Designing a minibinder against a perlucin-like protein

A tryptophan, set in a loop between a serine and a proline, marks this site on a perlucin-like protein from Sabethini mosquitoes. The binder is an 89-residue minibinder. Every structure and binding effect here comes from computation, not experiment.

Target sequence: MQNIVIIVLLSSIACTFTQNLQCVSNTRYVVPDLIANWYKATEHCNSFGMRLAVITSPEEGALVLEAIKSWPQYDSTTKNFWIGGSDLAEHGVFYWQPTGNRFGYTNWKYGQPDNTNGTEHCVEIRYLPIENELDWYWNDRQCDVKNPFVCENLEPRRVVVMF

Starting binder: MSEWIVVRMGLYEVNEETGYEMPLANFNFMMKRKEVEEKVKKVIEKLDLKDVEIERDENGNITKVVGYFYEEGKLYKILIKFKDKDDDQ

Predicted structure:
């Protein structure tokens, strides 16, 4: 069953190209209302028929950020989200666990990955302080740390909500 | 008090046997504070939301709406959070 319920308010005449009364949903990436370490996050996404997010381009990165900032539980204190990258299989060699592909495109924070104390093997997207003009970047982190996380829907679909 | 409100919505499919909520979509947009009450009424009516819960702040402004609805025999949940643009980071 690939189709999703479309929440169509009466004037479902298009999510606006100019109005903020409607939205076109990003259904490719979603943030569940769960906090977990990287392994459990992987399990949760898989249980939904999804996977931890894989980011292979700046465009995909932008969609992941849109999902993060659209998450109803999002607030100014939530800075870290698991995504599907790790070097667990071969330390120092990062790959996307869901696809088995090594990283090509990356968006590491300057100086990352640094594998602090030899224990950081999982990848999070993280908001970093402004002083360096930093924004949302990738960071390696201990896999047992509990974070919110981004799931990727393998068969995204359009949802239109007029609000 | 800001004229603009940040709105964040979550849509979920609910497994009635386990209570598990599968996230389907998240939305983020802005609207004018004065329109919130009317738009919330429209959403409740149009979706025929059940078990509606509305939270309000100390000034009476809606901050959260939760409701459930059926579509094609499946149970869905909608969660809406409202935050003053000046307080949103």
């Amino acid at each position: 069953m690939q189709n999703i319920v479309i929440i169509v308010l009466l004037s479902s005449i298009a999510c606006t190209f100019t109005q903020n009364l409607q939205c076109v949903s990003n259904t490719r990436y979603v943030v569940p209302d769960l906090i977990a370490n990287w392994y459990k996050a992987t399990e949760h996404c898989n249980s939904f028929g999804m996977r931890l997010a894989v980011i292979t381009s700046p465009e995909e990165g932008a969609l992941v950020l849109e999902a993060i900032k659209s998450w109803p539980q999002y607030d100014s204190t939530t800075k870290n989200f698991w995504i599907g990258g790790s070097d667990l299989a071969e330390h120092g060699v990062f790959y996307w666990q869901p696809t088995g592909n090594r990283f090509g495109y990356t968006n590491w924070k300057y100086g990352q990955p640094d594998n602090t104390n030899g224990t950081e093997h999982c990848v999070e997207i993280r908001y970093l302080p402004i002083e360096n003009e930093l924004d949302w970047y990738w960071n390696d982190r201990q896999c047992d740390v509990k974070n919110p996380f981004v799931c990727e829907n393998l068969e995204p679909r359009r949802v239109v909500v007029m609000f | 008090m800001s004229e603009w409100i940040v709105v964040r919505m979550g849509l979920y499919e609910v497994n009635e046997e386990t209570g598990y909520e599968m996230p389907l979509a998240n939305f983020n947009f802005m609207m004018k504070r004065k329109e919130v009450e009317e738009k919330v009424k429209k959403v409740i009516e149009k979706l025929d939301l059940k078990d509606v819960e509305i939270e309000r702040d100390e000034n009476g402004n809606i901050t959260k709406v939760v409701g459930y609805f059926y579509e094609e025999g499946k149970l869905y949940k909608i969660l809406i959070k409202f935050k003053d643009k000046d307080d949103d980071q």

Mutations are always in the binder. Each mutant is compared with the template, the best design so far.

Would swapping the template for the Asn28Lys, Thr63Ile, Glu71Lys mutant improve binding? Asn28 hydrogen-bonds to target Lys69 and Ser70, Glu71 touches target Val5, and Thr63 has no steady partner.

Prediction: Yes, an improvement, and this becomes the template. The binder shifts, Lys28 keeps only a contact with target Ser70, and Ile63 and Lys71 make no lasting contact. These contacts do not explain the gain.

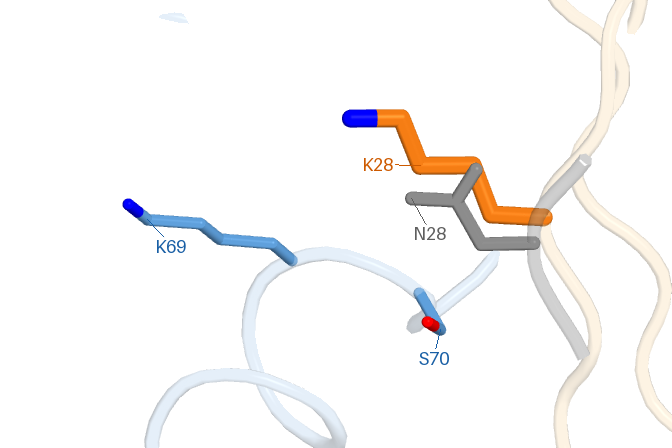
Asn28Lys near target Lys69 and Ser70, with the old side chain gray, the new one orange and target residues blue. Each close-up shows one of several predicted models, with close polar atoms joined by dashes; the discussion ignores those that don't recur across predictions.

How does binding shift, if at all, with Phe29Val and Met30Ile? Both sit in the second strand, where Phe29 now lies against target Leu10 and Ala14, and Met30 grazes Ala14.

Prediction: It doesn't shift appreciably, so the template stays. Val29 brushes target Cys15 and Cys23, and Ile30 brushes Phe17. Smaller hydrophobic side chains seem adequate here.

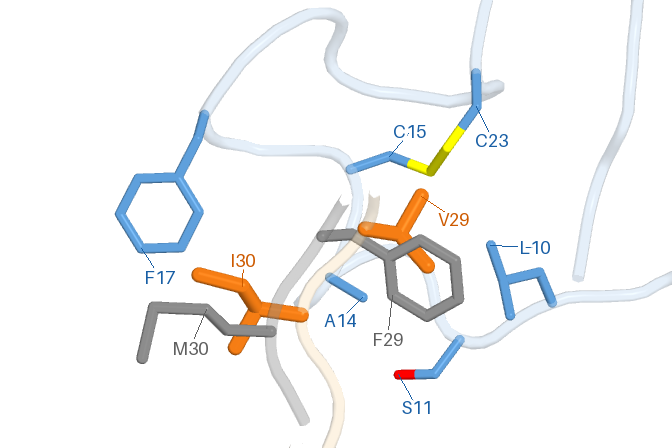
Phe29Val and Met30Ile with target Leu10, Ala14, Cys15, Phe17 and Cys23.

Do Arg8Ala and Tyr20Trp weaken binding? Arg8, in the first strand, hydrogen-bonds to the backbone of target Lys69 and lies along Ser70, Trp71, Pro72 and Tyr74. Tyr20 touches target His44.

Prediction: Yes, they do. The pose moves, and Ala8 reaches only target Pro72, while Trp20 meets Leu34 and His44. Losing arginine's long reach across the loop probably outweighs the added contact.

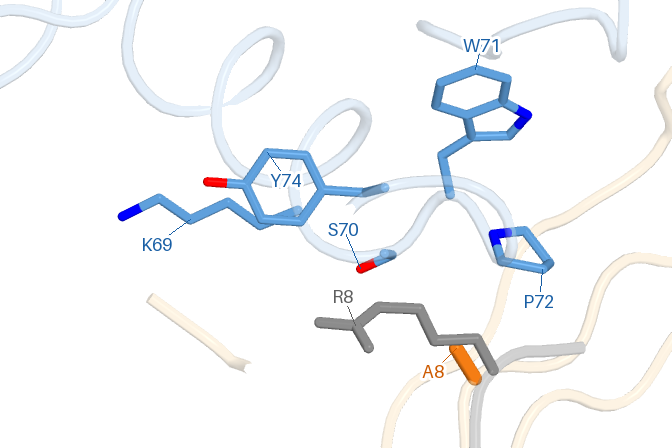
Arg8Ala beside target Lys69, Ser70, Trp71, Pro72 and Tyr74.

Do Leu79Ile and Lys81Gln damage binding? Both fifth-strand residues rest on target Pro72, and Lys81 also hydrogen-bonds to Gln73.

Prediction: They do; binding suffers badly. Both replacements still touch target Pro72, but the binder moves and the Gln73 bond disappears. Glutamine may be too short, though isoleucine's branching could also matter.

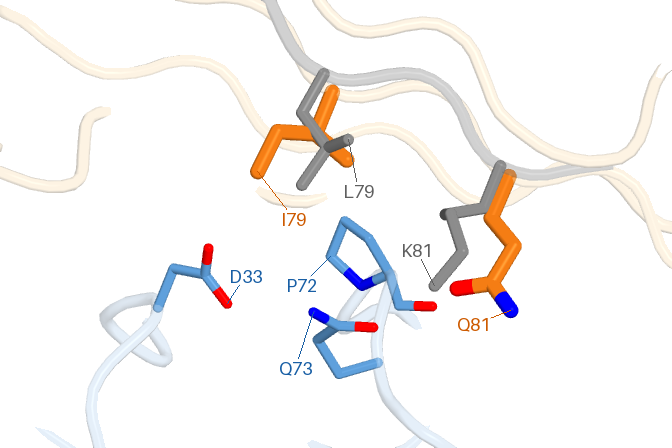
Leu79Ile and Lys81Gln near target Pro72 and Gln73.

Is the Arg8His, Leu47Phe mutant a stronger binder than the template? Arg8 spans the target's Trp71 loop, while Leu47, in the binder's helix, skims target Ile7 and Val8.

Prediction: No, much weaker. In a shifted pose, Phe47 meets target Ile7, and His8 bonds to the backbone of Ser70 and Trp71 but loses Lys69 and Tyr74. New hydrogen bonds may not make up for a shorter reach.

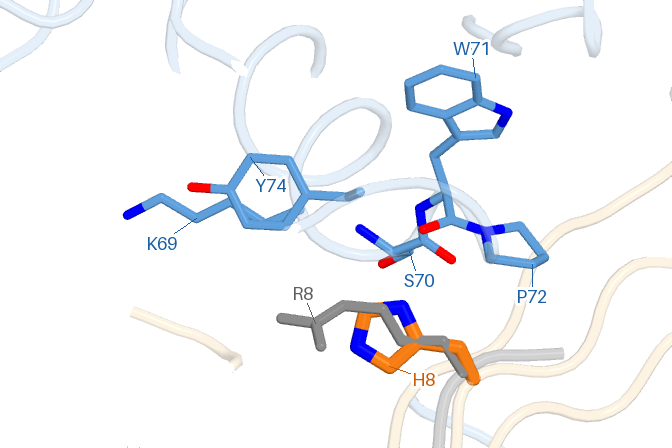
Arg8His beside the target stretch from Lys69 to Tyr74.

Would adopting Asn26Ser and Phe27Tyr improve on the template? In the second strand, Asn26 touches target Ser70, and Phe27 contacts target Ser25, Val159 and Val161.

Prediction: Yes, an improvement, and both are carried forward. Ser26 hydrogen-bonds to target Ser70. Tyr27 nestles among target Leu10, Ala14, Val24 and Ser25 and bonds to the side chain and backbone of Ser11. The binder resettles, bringing its Met9 and Phe29 against target Phe17. Both added hydroxyls find partners, plausibly explaining the gain, though neither is tested alone.

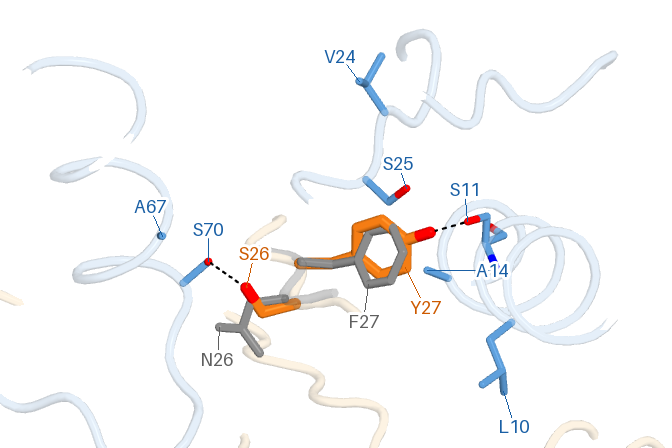
Phe27Tyr and Asn26Ser with target Leu10, Ser11, Ala14, Val24, Ser25 and Ser70.

Which way does binding move with Phe29Ala, Phe82Asp and Gln89Glu? Phe29 covers target Ala14, Phe17 and Thr18, Phe82 also meets Phe17, and the terminal Gln89 touches target Ser76.

Prediction: It shifts sharply downward, and no reliable binding arrangement emerges. Stripping two rings from around target Phe17 and placing a charge there is a likely cause.

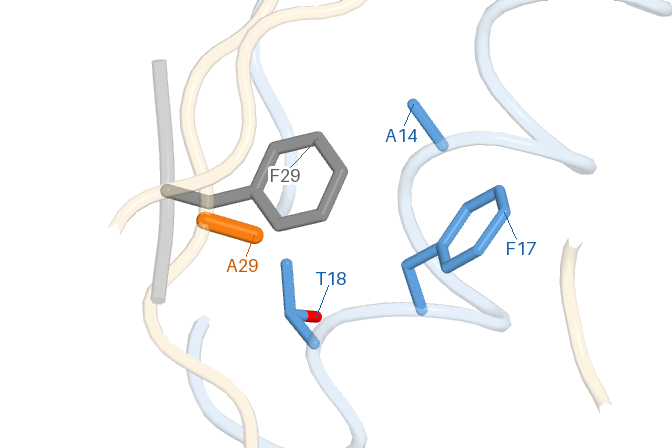
Phe29Ala laid onto the template's pose, with target Ala14, Phe17 and Thr18.

Do Tyr20Glu and Ser26Gln weaken binding? Tyr20 lies against target Leu34 and His44, and Ser26 bonds to target Ser70.

Prediction: No, binding looks unaffected, and the template is kept. Glu20 touches target Phe48 instead. Gln26 gives up the Ser70 bond for one to the target's Val31 backbone, and contacts Val30, Ser70, Trp71 and Pro72. Gains and losses may cancel.

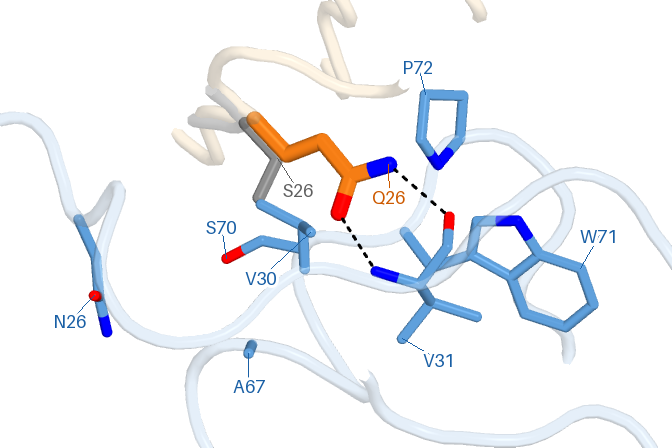
Ser26Gln among target Val30, Val31, Ser70, Trp71 and Pro72.

Do Arg8Lys, Ser26Arg and Lys39Phe harm binding? Arg8 and Ser26 both engage target Ser70, while Lys39, in the helix, bonds to the target's Thr16 backbone and touches Phe17.

Prediction: They do; binding suffers severely. The pose changes and Lys8 holds nothing steadily, suggesting that positive charge alone cannot replace arginine. Arg26 forms a salt bridge with target Asp33 and a backbone bond with Val24, and Phe39 meets Ile13 and Phe17, but these do not compensate.

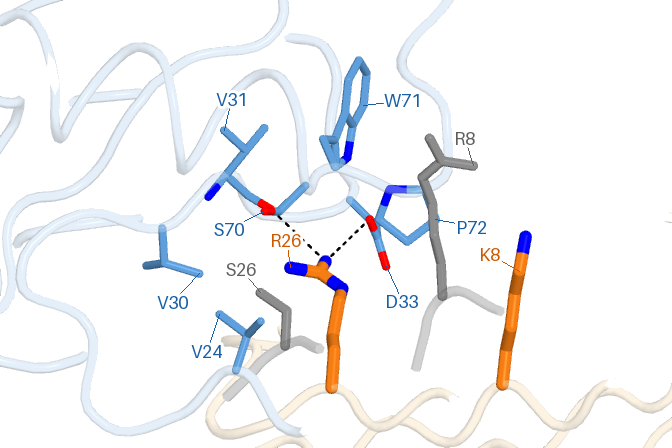
Ser26Arg and Arg8Lys with target Val24, Asp33, Ser70, Trp71 and Pro72.

Does the Tyr12Arg, Leu24Ala, Phe29Asp mutant bind more strongly than the template? Tyr12 hydrogen-bonds to target Asp33, Leu24 grazes target Thr27 and Val30, and Phe29 sits against target Phe17.

Prediction: No, it is far weaker, with no dependable placement on the target. A carboxylate beside target Phe17 would be costly to bury, though the other mutations may contribute.

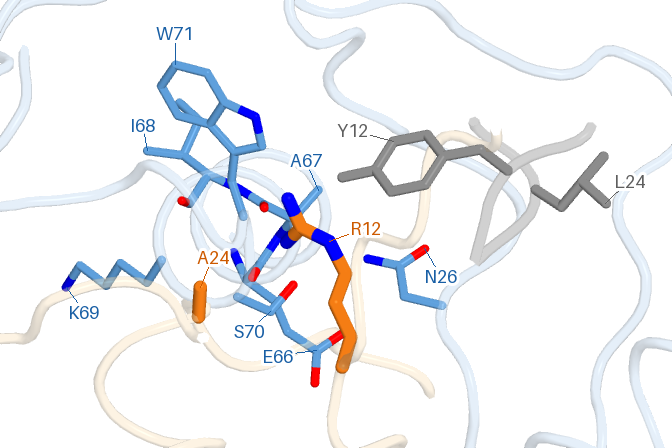
Tyr12Arg and Leu24Ala laid onto the template's pose, with target Asn26 and Glu66 through Trp71.

Would switching to Pro23Leu, Val40Ile and Phe69Arg improve binding? Pro23 fits against target Val30, Val31, Pro32 and Phe48. Val40 brushes target Phe17, and Phe69, in the fourth strand, touches target Ile6.

Prediction: No, a large setback. Leu23 only skims the target, and Ile40 and Arg69 have no steady partners. Proline's compact fit and phenylalanine's hydrophobic contact are probably both missed.

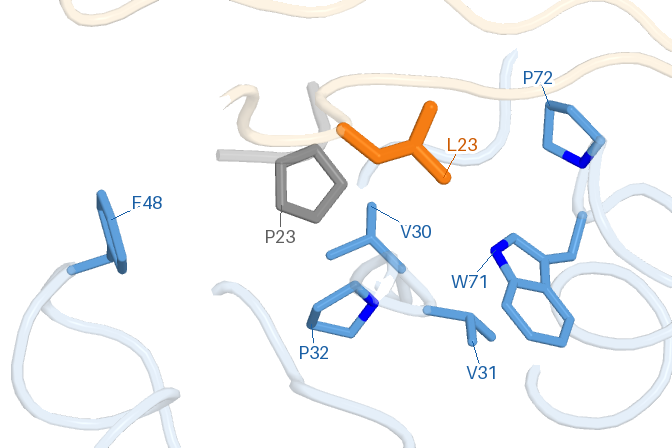
Pro23Leu with target Val30, Val31, Pro32, Phe48, Trp71 and Pro72.

How does binding respond to Val40Ile, Leu47Ala and Lys74Arg? Val40 lies just within reach of target Phe17, Leu47 now rests on target Leu9 and Ile13, and Lys74 touches target Gln2.

Prediction: It shifts downward. None of the replacements keeps a steady contact, and as the binder moves, its Met9 and Leu11 lose hydrophobic contacts too. Alanine is probably too small to reach the target helix.

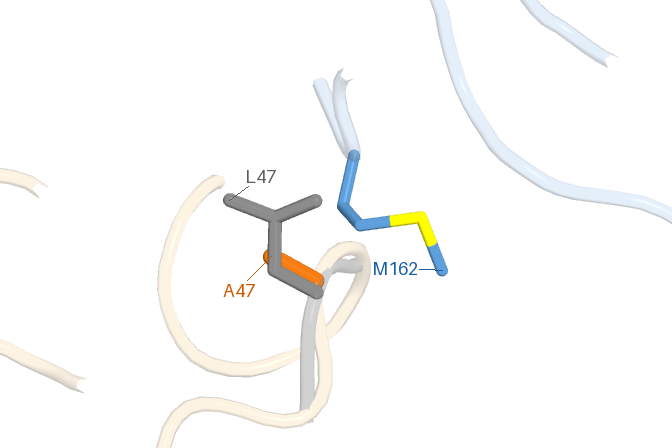
Leu47Ala, with the template laid onto the mutant's pose and target Met162 drawn.

Do Arg8Gln, Tyr20Trp and Phe29Ala weaken binding? The original residues contact the target's Trp71 loop, its Leu34 and His44, and its Phe17 patch, respectively.

Prediction: Yes, greatly, and no trustworthy complex forms. Weakening the holds on the loop and on Phe17 together may be too much.

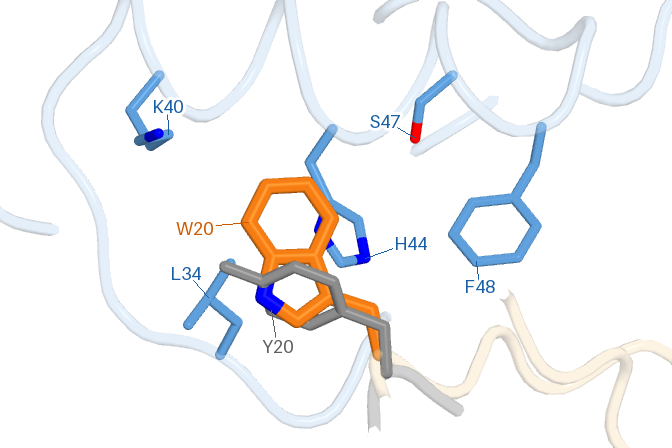
Tyr20Trp with target Leu34, Lys40, His44, Ser47 and Phe48.

Do Arg8Phe and Glu21Gln damage binding? Arg8 bonds to the target's Lys69 backbone, while Glu21 sits close to the similarly charged target Asp33.

Prediction: They do; binding suffers heavily, and the binder's position is uncertain. Removing a repulsion should help in principle, so suspicion falls on Phe8, whose side chain cannot donate a hydrogen bond.

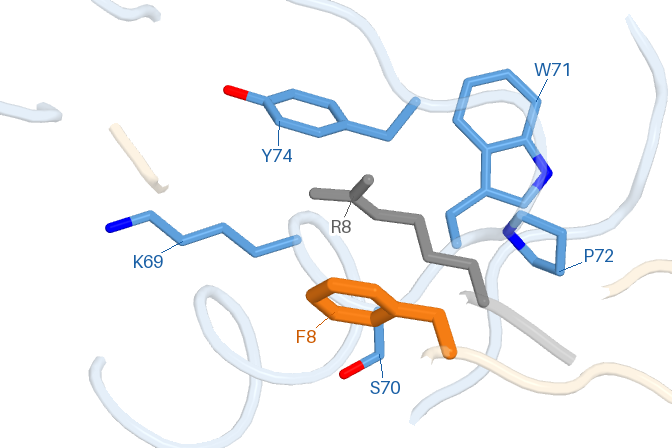
Arg8Phe beside target Lys69, Ser70, Trp71, Pro72 and Tyr74.

Is the Phe29Ile, Val40Leu mutant a stronger binder than the template? Phe29 spans target Ala14, Phe17 and Thr18, and Val40 lightly touches Phe17.

Prediction: No, about equivalent, so the template stands. Ile29 keeps target Phe17 and Thr18, and Leu40 still only grazes Phe17. Position 29 seems to need hydrophobic bulk more than a ring.

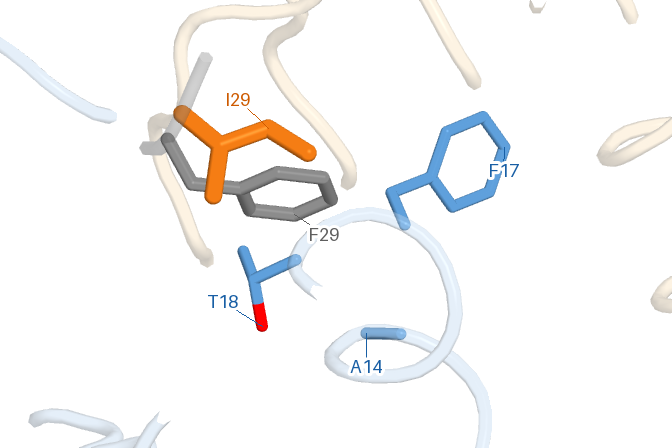
Phe29Ile with target Ala14, Phe17 and Thr18.

The best design carries Asn26Ser, Phe27Tyr, Asn28Lys, Thr63Ile and Glu71Lys. It is predicted to bind far better than the start, with a confidently modelled interface.

Final binder: MSEWIVVRMGLYEVNEETGYEMPLASYKFMMKRKEVEEKVKKVIEKLDLKDVEIERDENGNIIKVVGYFYKEGKLYKILIKFKDKDDDQ

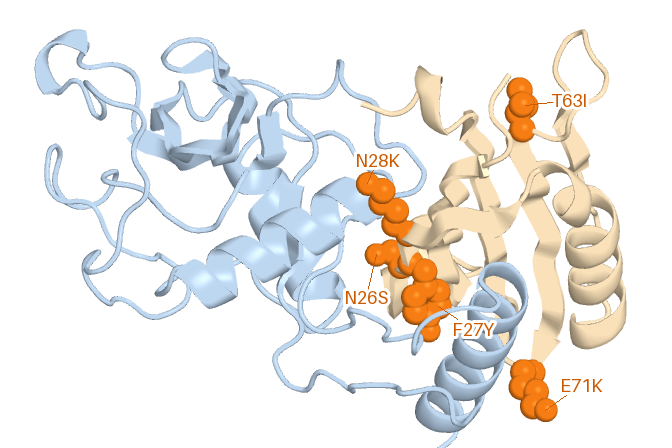
The whole final complex, with the target pale blue, the binder pale orange and side chains that differ from the start as orange spheres.

At the target's Trp71 loop, the predictions favor binder Arg8, with Leu79 and Lys81 alongside. Every mutant lacking Arg8 is predicted to bind worse, though each carries other changes too. They favor Tyr27 bonding to target Ser11, an uncharged polar residue such as serine or glutamine at binder position 26, and compact Pro23 against target Val30 to Pro32.

Along the target helix from Ile6 to Phe17, they favor hydrophobic side chains: phenylalanine or isoleucine at binder position 29, plus Leu47, Phe69 and Phe82. They argue against shrinking these to alanine or making them charged, and against trading established contacts for an attractive salt bridge.